# Designing a minibinder against a Bacteroides B12-binding domain-containing protein

The target is a B12-binding domain-containing protein from Bacteroides, or possibly one domain of it.

Target sequence: MDVVNQLLDATVSVEDIYEYVIRKSLYEVGDLWEAGKITVASEHLASSIAESVLNELYLKVLTDVKIEKKAVIGCVPNEYHQIGVKMVSDMFEKNGWTVFFLGANVPVSDFIDFARGINADVIGISMSLYSHLPDLLQMLNALQSEFPKTSILVGGQAFTRGSRDPLLRYSQVTYMADIYALEKFLNKK

The site is a mostly helical surface near the target's N-terminus. It offers hydrophobic side chains such as Val3, Leu7, Val21, Leu45 and Ile49, interspersed with polar ones such as Asp16, Lys24, Ser25 and Glu28.

The binder has 66 residues and meets this surface with two helices.

Starting design: NNYSPGERLFYMILLIEALKLLLRKLREGEGSDEDKRKYRKIAKRIIKMLINEFGLTKKEIEERIQ

Here is the predicted structure of the unmutated complex.
């Protein structure tokens, strides 16, 4: 915690801290877990600590700037990405947006109803497992049909392991490779 | 010091990634001269913490930051 505060005091951007300190650390822990080097309990503890660090970091970068923009963020079916989604949500709020994270296991129809009800300006979908690509494409087909002019952001670790070519057929879909790509999108006028 | 083994592991990893970030910024010449001075100061503090609180050798730190 103290080191994170010192980085902010040294004008290290919050994007750098999110991307290269927190996210990289969690990926390293995940790799150790997959390799059998640590228990699932240790991996869950790392996620808990990361969430506490993110909460403290959020309080230090919170701004009173608000714009009338709304984002709805979800995961592909059967995935849940709380820490990654929290970083994304914090980035939206840092830029004045109102953000709604709908969690895992939300039927696509319920996701659509919520996004319509709030007049979402942006829809974000996260996918961590490339094997879930068919579910993602089905979700994108439904979203494109219901929101033909709404920007759809797609991100997550899955596309480090597989082709992004299936996304090219969706003119409203933009792939977010990292937090910096998201910040660039949020700063468009 | 009062960390469980899982907490110590994560904090050590987090410090290593913070150190790698600062060293990258210094190698790439990012920031003002004042920013770079702060980066060097924080990097030295992180190295001291890794040695004194986490028991890493300088060699082990070098290997992890590559």
């Amino acid at each position: 915690m103290d080191v994170v505060n010192q980085l902010l005091d040294a004008t290290v951007s919050v994007e750098d801290i999110y991307e290269y300190v927190i996210r990289k650390s969690l990926y390293e822990v995940g790799d150790l877990w997959e390799a059998g080097k640590i228990t699932v309990a240790s991996e869950h503890l790392a996620s808990s600590i990361a969430e506490s660090v993110l909460n403290e970091l959020y309080l230090k970068v919170l701004t009173d700037v608000k714009i009338e923009k709304k984002a709805v963020i979800g995961c592909v079916p059967n995935e849940y990405h709380q820490i990654g989604v929290k970083m994304v949500s914090d980035m939206f709020e840092k830029n004045g947006w109102t953000v709604f994270f709908l969690g895992a296991n939300v039927p696509v129809s319920d996701f659509i109803d919520f996004a319509r009800g709030i007049n979402a300006d942006v829809i974000g979908i996260s996918m961590s497992l490339y094997s879930h690509l068919p579910d993602l494409l089905q979700m994108l087909n439904a979203l494109q049909s219901e929101f033909p002019k709404t920007s759809i952001l797609v991100g997550g670790q899955a596309f480090t392991r597989g082709s992004r070519d299936p996304l090219l057929r969706y003119s409203q879909v933009t792939y977010m490779a990292d937090i910096y790509a998201l910040e660039k999108f949020l700063n468009k006028k | 010091n009062n960390y469980s083994p899982g907490e110590r592991l994560f904090y050590m990893i987090l410090l290593i990634e913070a150190l790698k970030l600062l060293l990258r910024k210094l190698r790439e010449g990012e920031g003002s001269d004042e920013d770079k001075r702060k980066y060097r100061k924080i990097a030295k503090r992180i190295i001291k913490m890794l040695i004194n609180e986490f028991g890493l050798t300088k060699k082990e730190i070098e290997e992890r930051i590559q």

All structures and effects here are model predictions, untested by experiment. Each candidate makes one replacement in the working design, meaning the best design so far.

## The flanks of helix 1

With alanine in place of the binder's Leu9, the complex is likely looser than with the starting design. Leucine only grazes the target's Leu32 and Ile38, and alanine keeps no steady contact. Even this light hydrophobic cover seems useful, so leucine stays.

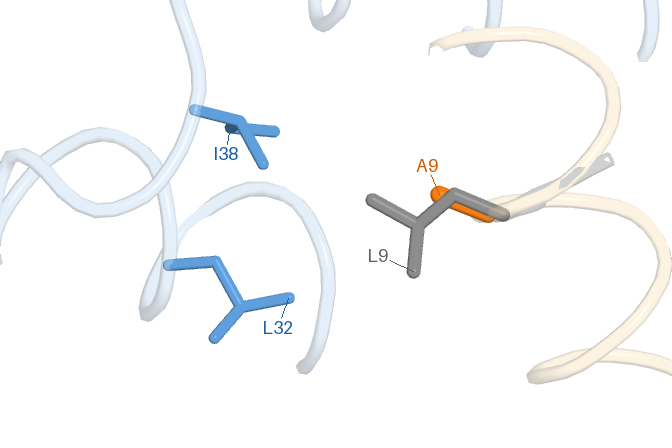
Alanine (orange) in place of binder Leu9 (gray), with target Leu32 and Ile38 (blue). Here and below, any dashes link polar atoms that lie close in one sampled model; the text goes by what most predictions agree on, which may be fewer bonds.

Engineered into the working design, glutamate in place of Arg24 is predicted to loosen binding. The arginine brushes the target's Asp16 and Tyr20, while glutamate holds on to neither. Putting a negative charge near Asp16 is a plausible cause, and the replacement is dropped.

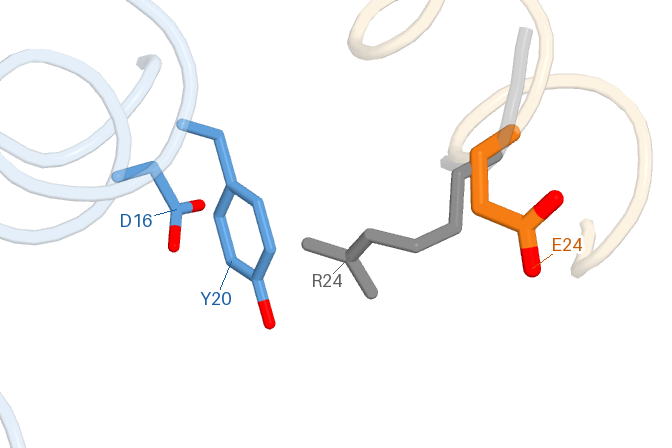
Glutamate in place of binder Arg24, with target Asp16 and Tyr20.

In the variant with arginine in place of the binder's Met12, the modelled association is about as strong as before. Neither side chain steadily touches the target, which probably explains the tolerance, although binder Phe10 loses its contact with target Val29. Methionine stays.

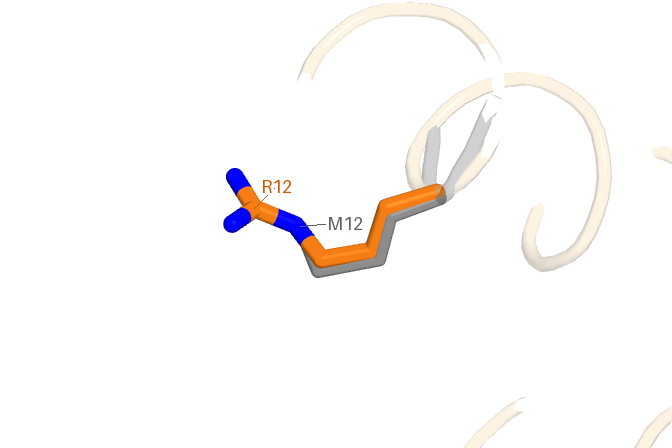
Arginine in place of binder Met12, with no target residue close enough to draw.

## Facing the target's N-terminus

With serine in place of the binder's Arg45, predicted binding holds steady. Arginine forms a salt bridge with the target's Asp2 and both hydrogen-bonds to and packs against Gln6. Serine loses all of this, and binder Tyr39 and Ile42 slip off target Val12 and Leu7. Exposed polar pairs compete with water, so they may be worth little here. The working design is unchanged.

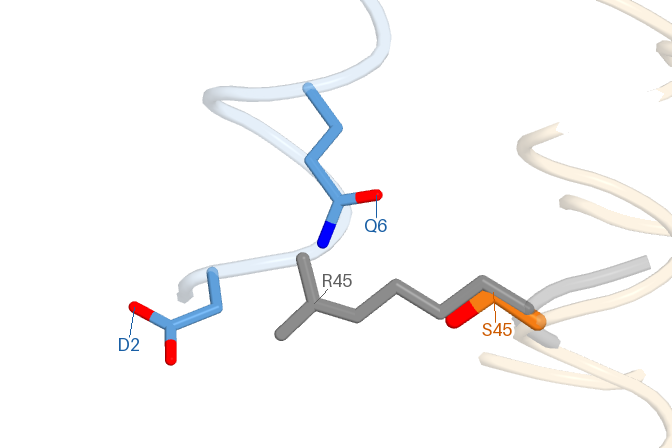
Serine in place of binder Arg45, with target Asp2 and Gln6.

With glutamine in place of Tyr11, the binder is expected to bind more tightly. Tyrosine rests on the target's Met1 and Ile49, whereas glutamine has no steady partner. Binder Phe10, Tyr39 and Ile42 also lose contact with target Val29, Val12 and Leu7, respectively. The contacts do not explain the gain, though the bulky ring may have been an awkward fit. Gln11 enters the working design.

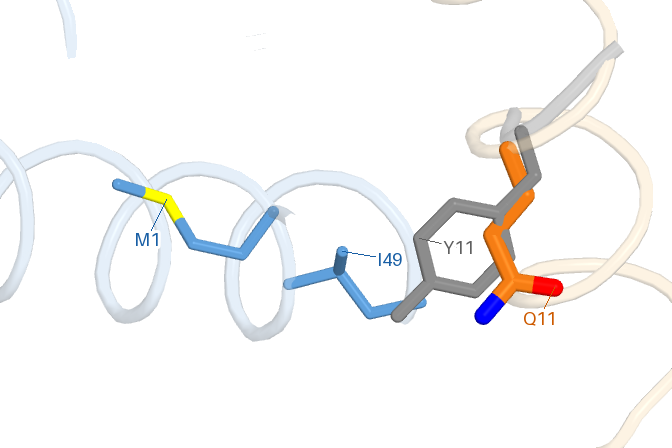
Glutamine in place of binder Tyr11, with target Met1 and Ile49.

The next candidate revisits serine in place of Arg45, now alongside Gln11, and its predicted binding is on par with the working design. In this background the arginine engages only the target's Gln6, and serine again gives that up. The interaction looks dispensable, but with nothing gained, arginine remains.

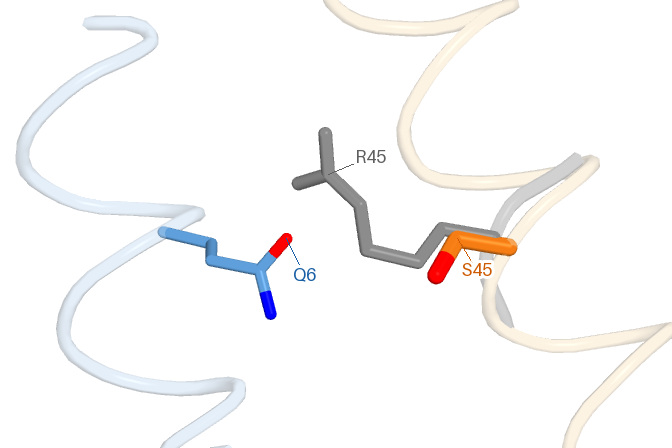
Serine in place of binder Arg45, with target Gln6.

## The middle of helix 1

The complex with histidine in place of the binder's Ala18 is likely looser than with the working design. Alanine sits against the target's Val21, and histidine reaches Leu7 as well. Binder Gln11 and Leu14 pick up target Val3, but binder Leu22 and Leu9 lose target Leu7 and Ile38. A polar ring may be costly to bury among these greasy side chains. Alanine is kept.

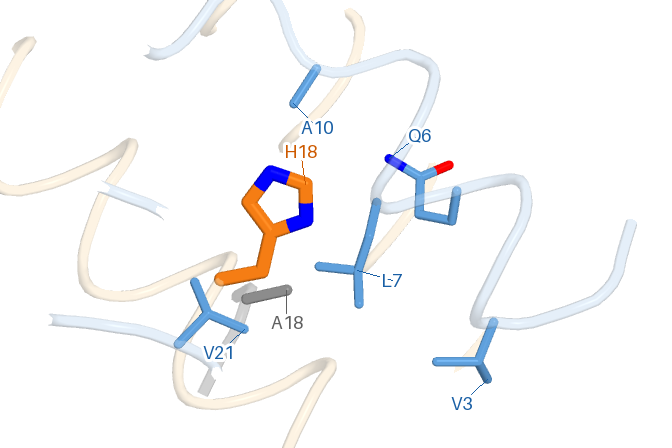
Histidine in place of binder Ala18, with target Val3, Gln6, Leu7, Ala10 and Val21.

Introducing asparagine in place of the binder's Glu17 tightens predicted binding. Glutamate merely lies against the target's Lys24 and Ser25. Asparagine keeps the Lys24 contact and hydrogen-bonds to Ser25 and Glu28. A neutral amide can both donate and accept hydrogen bonds, and it removes a negative charge near Glu28. These advantages apparently outweigh binder Lys20 now sitting near the like-charged target Lys24. Asn17 joins Gln11 in the working design.

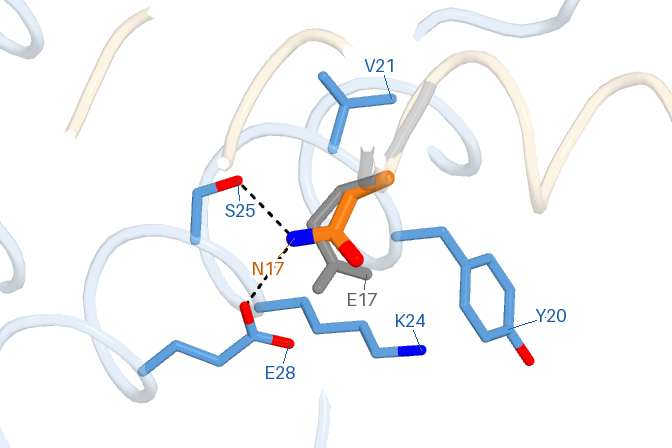
Asparagine in place of binder Glu17, with target Tyr20, Val21, Lys24, Ser25 and Glu28.

In the variant with phenylalanine in place of the binder's Ala18, the computed association is about as strong as in the working design. The ring extends beyond the target's Val21 to Gln6, Leu7 and Ala10. Meanwhile, binder Leu22 loses target Leu7, and binder Lys38 and Tyr39 lose target Ala10, so the new packing may largely substitute for old. Size alone thus seems unlikely to explain the histidine result, although the backgrounds differ at position 17. Alanine stays.

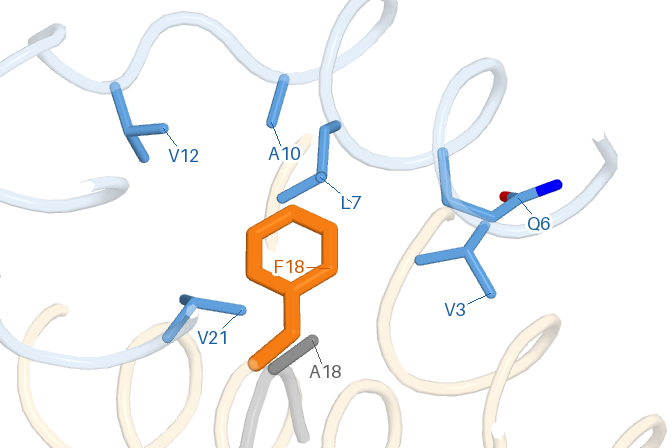
Phenylalanine in place of binder Ala18, with target Val3, Gln6, Leu7, Ala10, Val12 and Val21.

## The near end of helix 2

With lysine in place of the binder's Arg37, modelled binding is essentially unchanged. The charge is conserved and neither residue has a steady target contact, so there is little to disturb. The replacement is not carried forward.

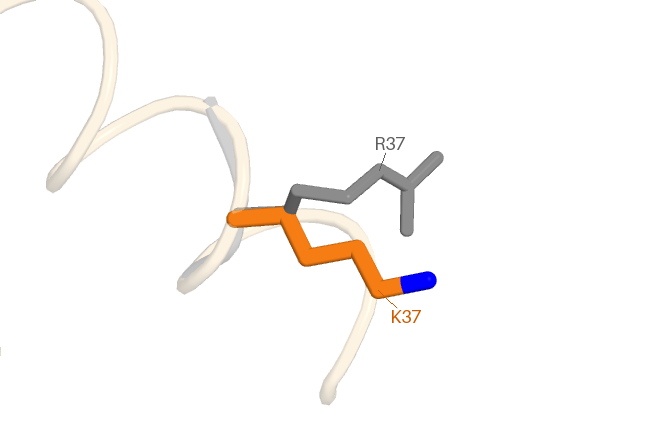
Lysine in place of binder Arg37, with no target residue close enough to draw.

With asparagine in place of Lys38, the binder is expected to bind about as tightly. Lysine hydrogen-bonds to the backbone of the target's Asp9 and leans on Ala10, while the shorter asparagine only skims Ala10. This looks like another polar contact of little net value. Lysine remains.

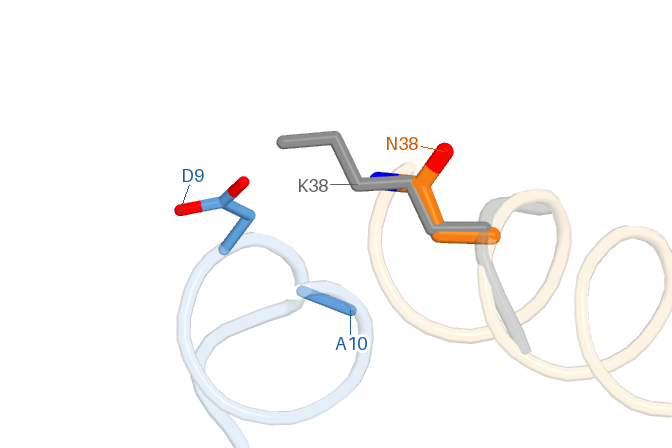
Asparagine in place of binder Lys38, with target Asp9 and Ala10.

## Toward the ends of helix 1

For the candidate with methionine in place of the binder's Glu7, predicted binding is weaker than that of the working design. Glutamate lies across the target's Leu45 and Ile49, but methionine touches only Ile49. Losing Leu45 may contribute, and a more hydrophobic side chain does not guarantee better packing. Glutamate stays.

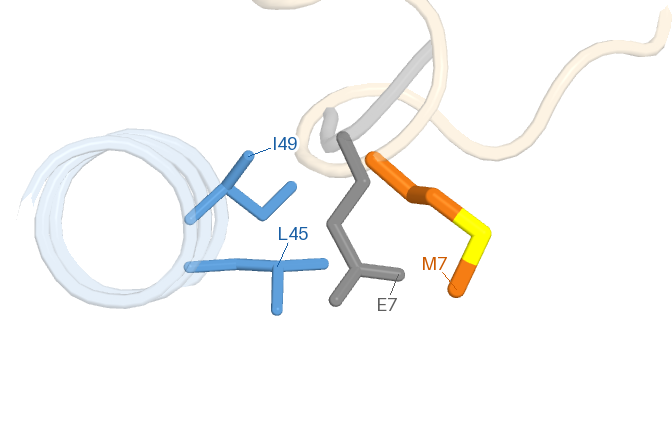
Methionine in place of binder Glu7, with target Leu45 and Ile49.

The complex with arginine in place of the binder's Leu21 is likely far looser than with the working design. Leucine packs against the target's Asp16 and Tyr20. Arginine keeps Tyr20 and forms a salt bridge with Asp16, while binder Arg24 loses its hold on Tyr20. The bridge may not repay the cost of fitting a long, charged group where a compact hydrophobe sat, especially as binder Lys25 already pairs with Asp16. Leucine is retained.

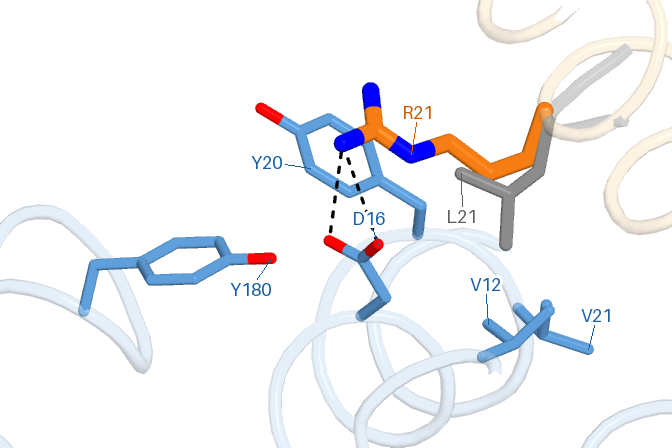
Arginine in place of binder Leu21, with target Val12, Asp16, Tyr20, Val21 and Tyr180.

Engineered into the working design, tyrosine in place of Arg24 is predicted to preserve binding. Arginine's contact with the target's Tyr20 disappears, and binder Glu30 is no longer close to the like-charged target Asp16. Since tyrosine and glutamate both lack steady contacts here, glutamate's earlier penalty more plausibly reflects its charge. Arginine stays.

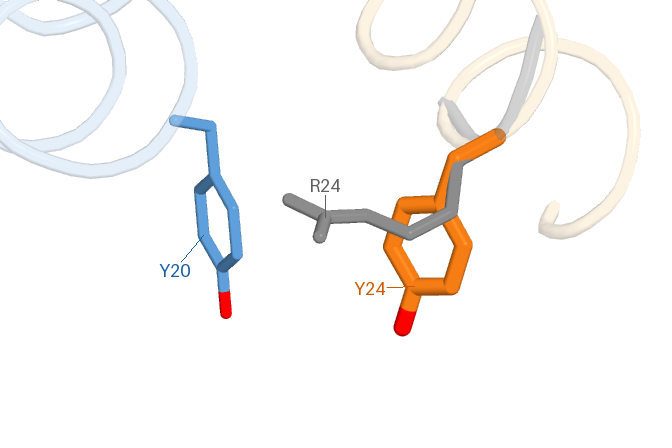
Tyrosine in place of binder Arg24, with target Tyr20.

## Helix 2 and the binder's N-terminal loop

In the variant with methionine in place of the binder's Ile42, the modelled association is about as strong as before. Both side chains rest on the target's Gln6, so methionine seems to do the same job. Elsewhere, binder Gln11, Leu14 and Ala18 gain target Met1, Ser25 and Leu7, respectively, while binder Ile46 loses target Val3. Isoleucine is kept.

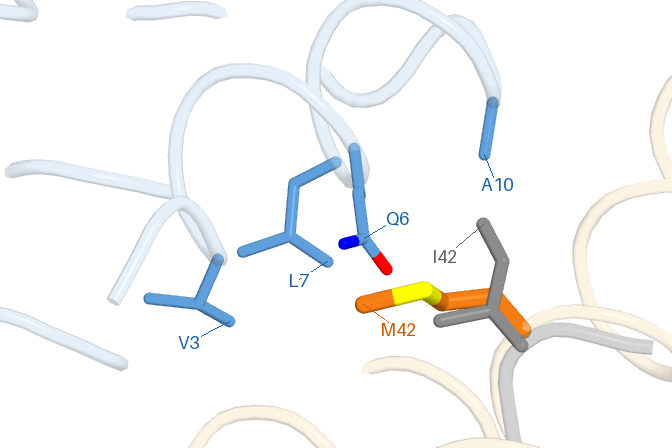
Methionine in place of binder Ile42, with target Val3, Gln6, Leu7 and Ala10.

With arginine in place of the binder's Ser4, predicted binding stays level. Serine just grazes the target's Leu45, whereas arginine packs against it, and binder Gln11 reaches target Ile49. Extra contact from a long side chain on a loop may be too mobile to count for much. Serine remains.

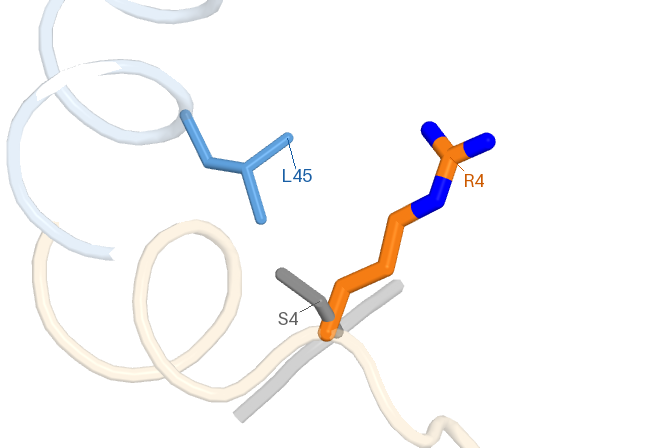
Arginine in place of binder Ser4, with target Leu45.

## The interface as a whole

The best design carries glutamine in place of Tyr11 and asparagine in place of Glu17. It is predicted to bind far better than the starting design, and its interface is modelled with confidence.

Final design: NNYSPGERLFQMILLINALKLLLRKLREGEGSDEDKRKYRKIAKRIIKMLINEFGLTKKEIEERIQ

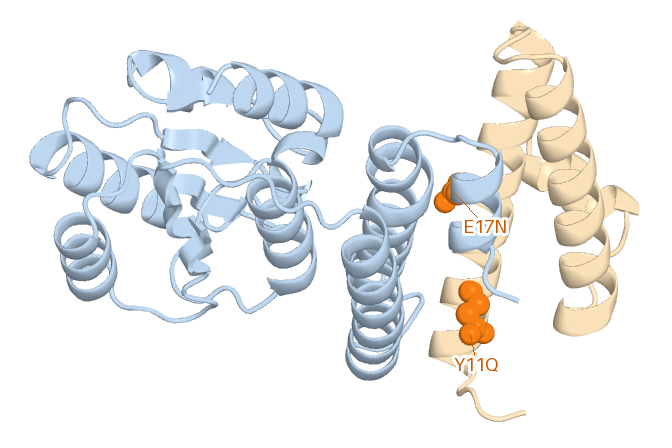
The final complex, with the target pale blue, the binder pale orange and side chains that differ from the start as orange spheres.

The predictions favor a hydrophobic face on helix 1. Binder Phe10 sits against target Ser25, Leu26, Ala46, Ile49 and Ala50, while binder Leu14, Leu15 and Leu22 cover target Val21, Val3 and Leu7, although none of these binder positions was varied. Among those tested, the models prefer leucine at 21 and 9, glutamate over methionine at 7, and glutamine over tyrosine at 11. Position 17 suits a short, neutral amide that hydrogen-bonds to target Ser25 and Glu28, and position 18 accepts alanine or phenylalanine. Binder positions 4, 12, 37, 38, 42 and 45 tolerate the replacements tried.

The predictions argue most strongly against trading binder Leu21 for arginine, even with a salt bridge on offer. They also disfavor trimming binder Leu9 to alanine, placing histidine at 18, or putting an acidic side chain at 24, near the target's Asp16.